Minibinder design against a thioredoxin-dependent peroxiredoxin from Actinomycetes

This site on the thioredoxin-dependent peroxiredoxin of Actinomycetes poses a mixed chemical problem. It consists mostly of loops, where greasy side chains lie among basic residues, hydroxyls and backbone groups. A binder has to cover the nonpolar surface without leaving polar groups buried and unpaired.

Target sequence: MLTTGSPAPQMVLEDTTGQTVRLSDYQGQHAVLVFFVRSTSCPVCAAHVRDLVDRADELAADDVLVLIAVPEDRETAAAWKAKRRIPFPVLTGRRESPHEMVGLGKKVFGSLQQSGSVLVDRQGIVRHAHGATMPTGSYDKKGIAAAIASLRTPA

Starting design, a helical minibinder of 64 residues: SSFAEALKRLIREVPGEDAAYLRIIRRKLDRGELSPAQYREAREVYEEFAREVRRMRRARRRRQ

All structures here are modeled, and the effects on binding are estimates that no experiment has tested. Each step makes one or more mutations in the binder and is compared with the baseline, the best design up to that point.

Step 1. It would seem that arginine in place of Glu41, with leucine in place of Glu48, leaves predicted affinity far lower. In the baseline, Glu41 rests on the target's Lys107 and hydrogen-bonds to the Val108 backbone, while Glu48 hydrogen-bonds to the target's Thr133. The variant cannot be placed reliably on the target. Leucine cannot form the threonine bond, a possible cause, but either mutation could be responsible.

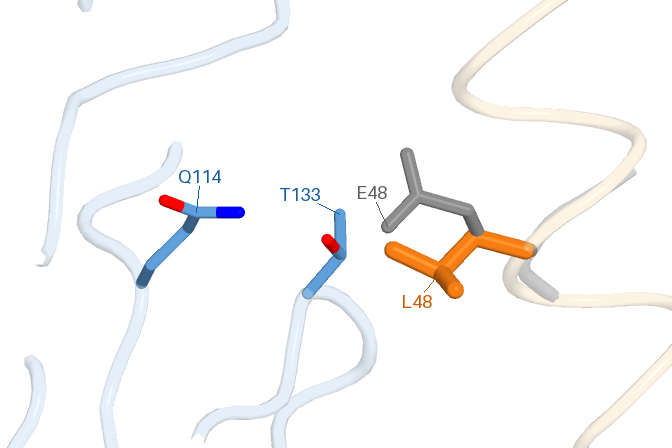
Leucine in place of Glu48 (old side chain gray, new orange, target residues blue), laid onto the earlier design's pose near the target's Gln114 and Thr133. Here and below, any dashes link polar atoms that lie close in one sampled model; the text goes by what most predictions agree on, which may be fewer bonds.

Step 2. Carrying glutamate in place of Asp18 and isoleucine in place of Arg55, the binder is essentially unchanged in predicted binding. Asp18 lies against the target's Met134 and Pro135. The longer glutamate keeps Met134, leaves Pro135 and forms a salt bridge with the target's Arg38. Neither residue at position 55 makes a lasting contact. The new bridge brings no net gain in this pairing, and the baseline stays.

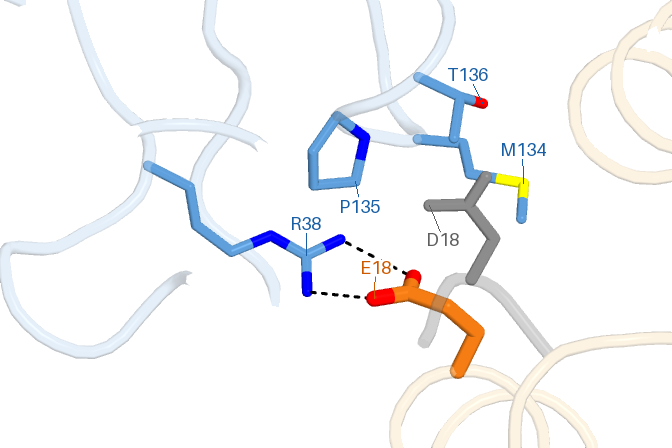
Glutamate in place of Asp18, with the target's Arg38, Met134, Pro135 and Thr136.

Step 3. The binder with lysine in place of Glu41 is a comparable hit to the baseline in predicted binding. The lysine gives up the target's Lys107 and Val108 and finds no stable partner. Other changes may compensate, among them a new salt bridge from the binder's Glu48 to Lys107. Glu41 appears dispensable here, though the mutation is not kept.

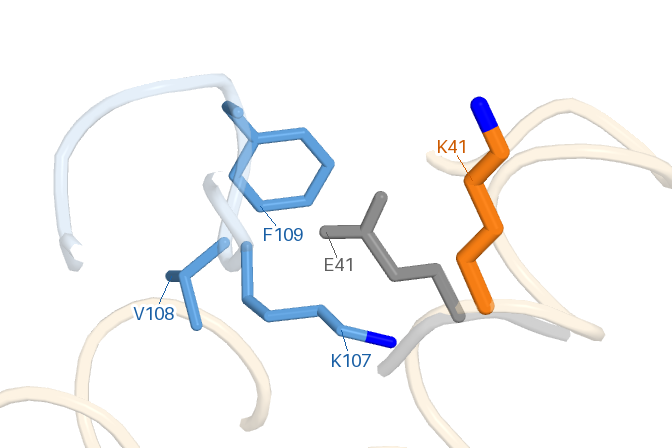
Lysine in place of Glu41, with the target's Lys107, Val108 and Phe109.

Step 4. Our read on arginine in place of Glu48 plus lysine in place of Phe49 is a probable large loss in predicted affinity. Phe49, on helix 3, covers the target's Leu112, Thr133 and Met134, whereas lysine instead hydrogen-bonds to Thr136. Arg48 only grazes the target's Gly131 and Thr133, without the old hydrogen bond. Losing both nonpolar cover and a polar link is a plausible cause, though their shares are unknown.

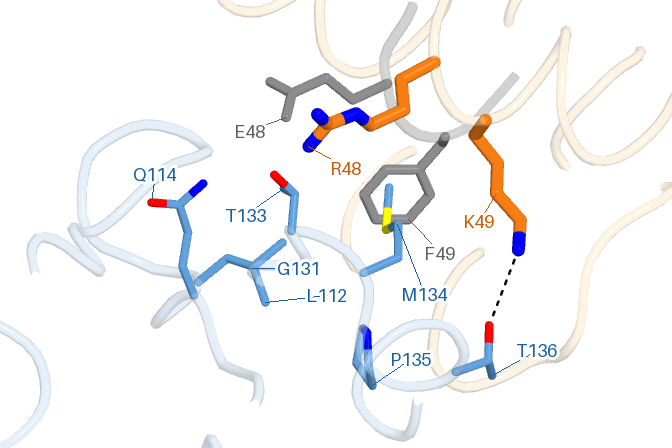
Lysine in place of Phe49 and arginine in place of Glu48, with target residues including Leu112, Thr133, Met134 and Thr136.

Step 5. In the variant with glutamate in place of Tyr21, modeled binding is much weaker than in the baseline. The tyrosine, on helix 2, hydrogen-bonds to the target's Arg38 and sits against Ser111 and Leu112. Glutamate makes a salt bridge to Arg38 and touches Val108 and Leu112. The charge pair probably cannot repay the loss of the ring and the cost of stripping water from a carboxylate beside nonpolar residues.

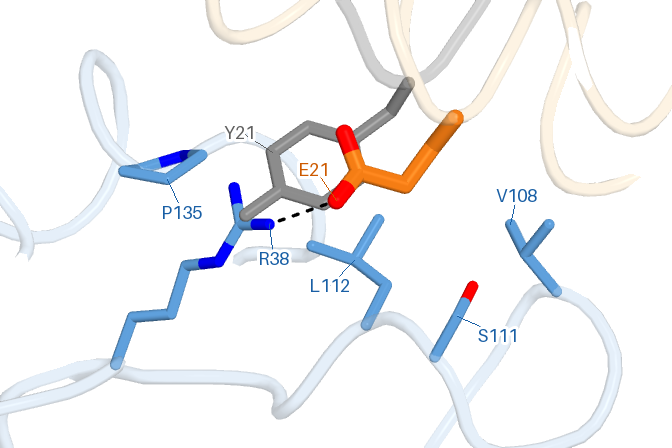
Glutamate in place of Tyr21, with the target's Arg38, Val108, Ser111 and Leu112.

Step 6. With arginine in place of Lys28 and aspartate in place of Glu48, affinity is estimated to be higher than the baseline's. Arg28 lies on the target's Phe109 as the lysine does, and Asp48 keeps the hydrogen bond to Thr133. A flat guanidinium group can suit an aromatic ring, and a shorter acid has less flexibility to lose, but the unchanged contacts single out neither explanation. Both mutations enter the baseline.

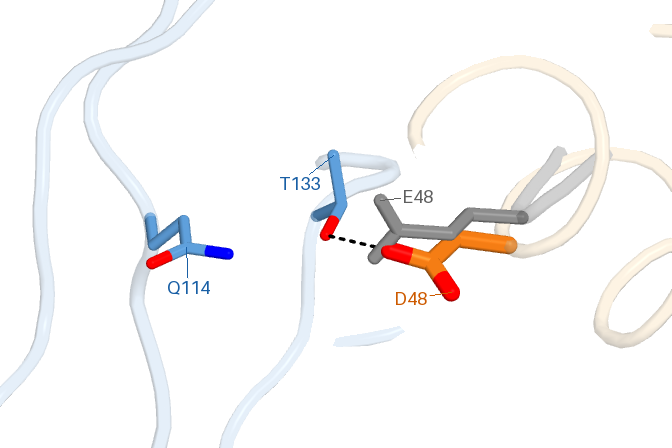
Aspartate in place of Glu48, with the target's Gln114 and Thr133.

Step 7. It would seem that methionine in place of Asp18 leaves predicted affinity far lower. In the current baseline, Asp18 touches the target's Met134 and Pro135 and also hydrogen-bonds to Thr136. With methionine, no convincing bound arrangement emerges. Despite its nonpolar neighbors, this position appears to need a polar partner for the target, as an acid provides.

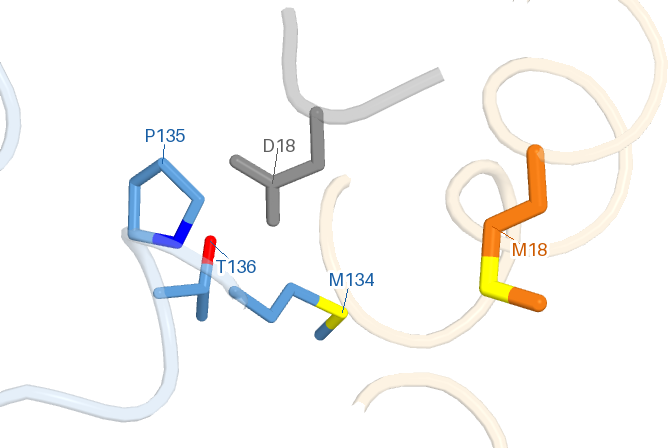
Methionine in place of Asp18, laid onto the earlier design's pose near the target's Met134, Pro135 and Thr136.

Step 8. Carrying tryptophan in place of Ile25, the binder is severely impaired in predicted binding. Ile25 meets the target's Val108, pairing one branched aliphatic side chain with another. The variant's position on the target is uncertain, so its contacts cannot be read, but the indole may simply be too bulky.

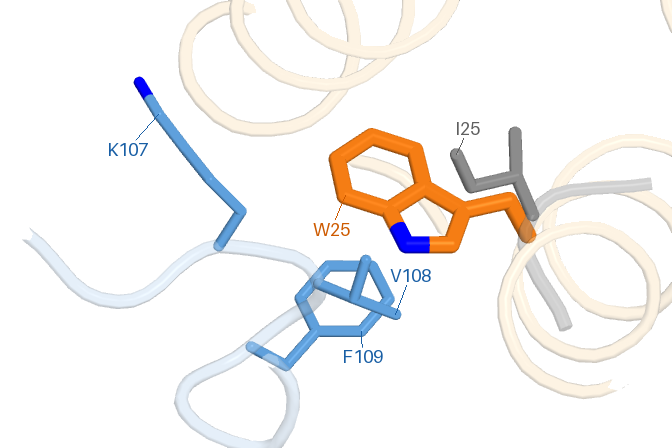
Tryptophan in place of Ile25, with the target's Lys107, Val108 and Phe109.

Step 9. The binder with leucine in place of Met56 is predicted to bind about as well as the baseline. Met56 leans on the target's Met134, while leucine only brushes Met134 and Thr136. Elsewhere, the binder's Pro15 picks up Met134, and its Arg62 approaches the like charge of the target's Lys142. This edge position seems to tolerate another nonpolar residue. Methionine stays.

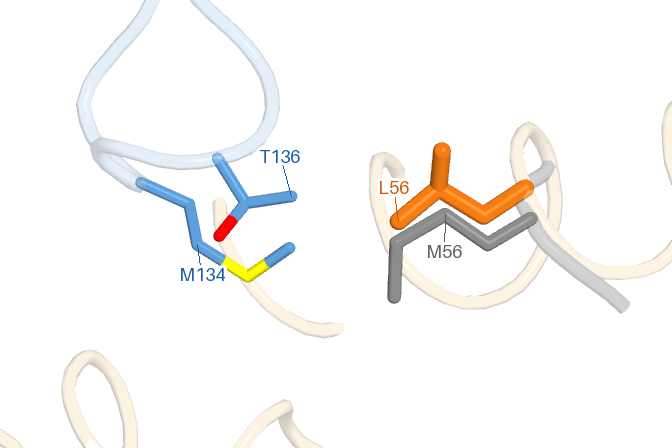
Leucine in place of Met56, with the target's Met134 and Thr136.

Step 10. Our read on methionine in place of Ile25 plus glutamine in place of Val45 is a probable steep drop in predicted affinity. Met25 still touches the target's Val108. Val45 fits against the target's Lys107, Val108 and Thr133, whereas glutamine keeps Lys107 and hydrogen-bonds to the Val108 backbone. The binder's Glu41 loses its own bond to that backbone, and Ile24 comes off the target's Phe109. Together, the longer side chains may disturb the fit around this loop.

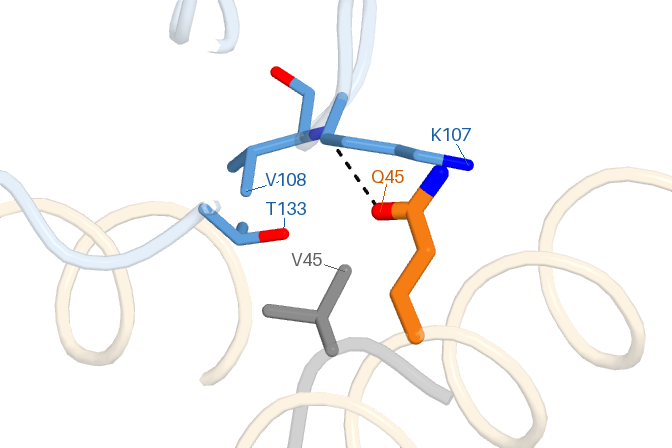
Glutamine in place of Val45, with the target's Lys107, Val108 and Thr133.

Step 11. In the variant with tryptophan in place of Ile24 and leucine in place of Asp48, modeled binding is far weaker than in the baseline. Ile24 spans the target's Val108 and Phe109, and Asp48 bonds to Thr133. No dependable complex is obtained for the variant. Crowding at position 24 or the missing acid at 48, as in step 1, could each account for this.

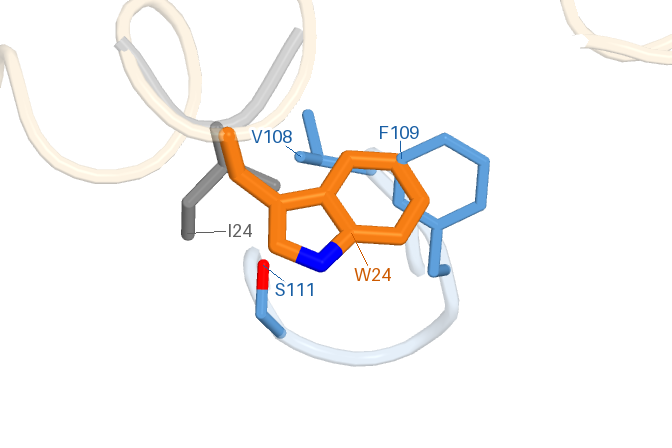
Tryptophan in place of Ile24, laid onto the earlier design's pose near the target's Val108, Phe109 and Ser111.

Step 12. With glutamate in place of Asp18, this time alone, affinity is estimated to be higher than the baseline's. The acid trades the target's Pro135 and Thr136 for a salt bridge to Arg38 while staying on Met134. The binder's Tyr21 now lies against Arg38, and its Glu52 hydrogen-bonds to Thr136. The extra methylene probably supplies the reach to the arginine. Step 2 differs in both its baseline and its isoleucine at 55, and either might explain why no gain appears there. Glu18 joins the baseline.

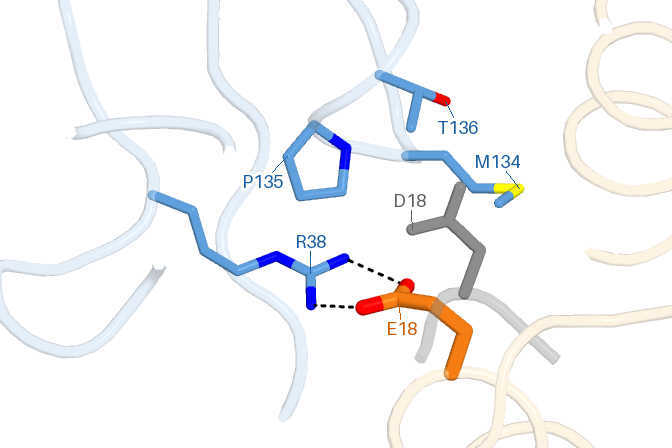
Glutamate in place of Asp18, with the target's Arg38, Met134, Pro135 and Thr136.

Step 13. It would seem that leucine in place of Ile24, with glutamate in place of Asp48, leaves predicted affinity lower. Leucine keeps the target's Val108 but loses Phe109, while the restored Glu48 still bonds to Thr133. Isoleucine's branching may fit the loop better, although reversing part of step 6 could also contribute.

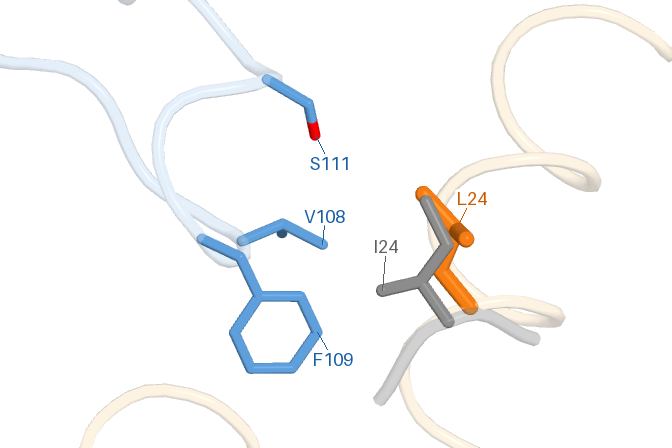
Leucine in place of Ile24, with the target's Val108, Phe109 and Ser111.

Step 14. Carrying lysine in place of Glu18 and aspartate in place of Ile25, the binder is greatly impaired in predicted binding. The baseline's salt bridge to the target's Arg38 and nonpolar contact with Val108 both lose their binder partners, and the variant has no trustworthy placement. Lysine would face a like charge and aspartate a greasy surface, so either could be at fault.

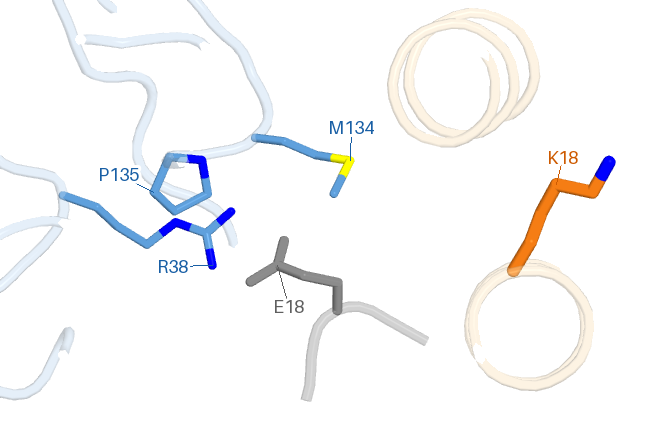
Lysine in place of Glu18, laid onto the earlier design's pose near the target's Arg38, Met134 and Pro135.

Step 15. The binder with glutamate in place of Arg28 and aspartate in place of Glu52 is predicted to be a much weaker hit than the baseline. Glu28 still touches the target's Phe109, though an anion generally suits a ring face poorly. Asp52 touches the target's Met134 and Gly137 but lacks glutamate's hydrogen bonds to Thr136 and the Gly137 backbone. The binder's Glu18 abandons Arg38 for Pro135 and Thr136, and Arg55 loses its bond to the Thr136 backbone. This rearrangement may explain the loss, but neither mutation is tested alone.

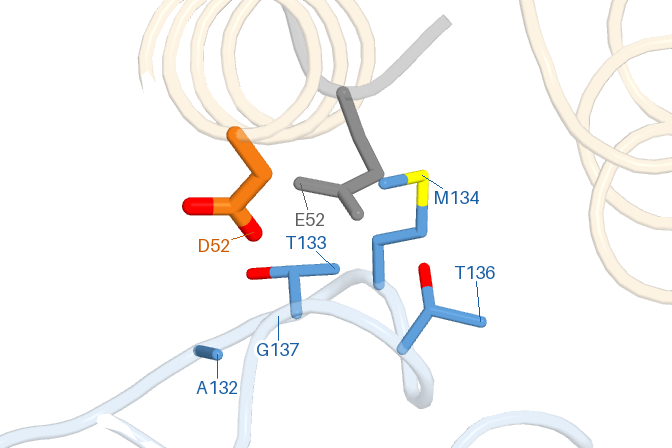
Aspartate in place of Glu52, with the target's Met134, Thr136 and Gly137.

Step 16. Our read on leucine in place of Gln38 plus serine in place of Met56 is a probable loss in predicted affinity. Leucine touches the target's Phe109 as glutamine does, while serine gives up methionine's contact with Thr136. Serine may be too small or polar for a position that tolerates leucine, though the mutation at 38 could also matter.

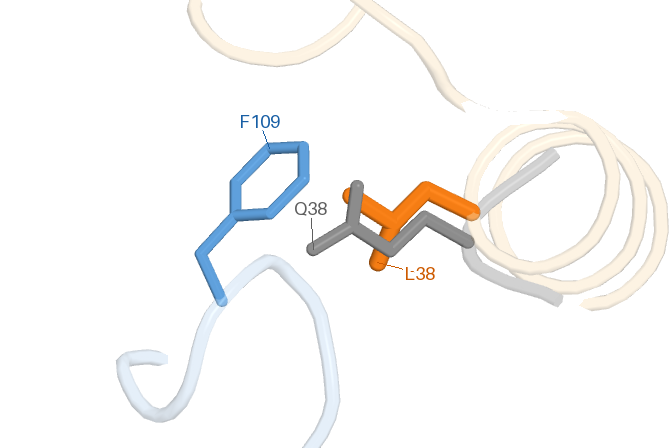
Leucine in place of Gln38, with the target's Phe109.

The best design overall comes from step 12 and carries Glu18, Arg28 and Asp48. It is predicted to bind better than the starting design, with a confidently modeled interface.

Final sequence: SSFAEALKRLIREVPGEEAAYLRIIRRRLDRGELSPAQYREAREVYEDFAREVRRMRRARRRRQ

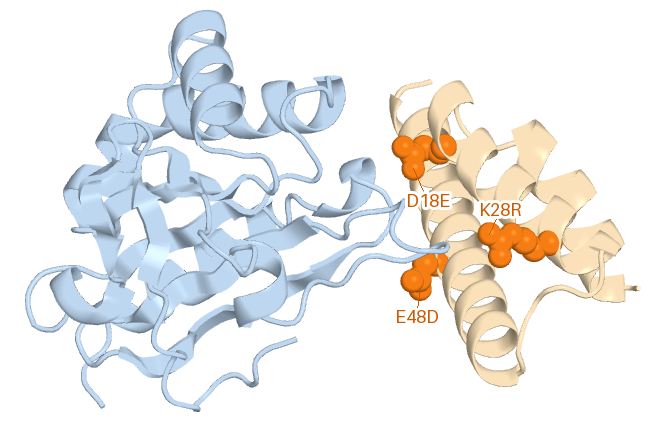
The whole final complex, with the target pale blue, the binder pale orange and the side chains that differ from the start as orange spheres.

The predictions favor a closely fitted nonpolar center. The binder's Ile24, Ile25 and Val45 surround the target's Val108, while Arg28, Leu34 and Gln38 join Ile24 on Phe109. Aromatic side chains suit binder positions 21 and 49, with tyrosine against the target's Arg38, Ser111 and Leu112, and phenylalanine over Leu112 and Met134.

Around this center, the models favor acids of suitable length: Glu18 for the target's Arg38, Asp48 for Thr133, and Glu52 for Thr136 and Gly137. Binder position 41 is more forgiving, and 56 accepts methionine or leucine. The predictions argue most directly against methionine at 18, glutamate at 21 and tryptophan at 25. On the weaker evidence of paired mutations, they also disfavor losing the acid at 48, shortening Glu52, replacing Ile24 or Val45, and putting charges at 25 or 49.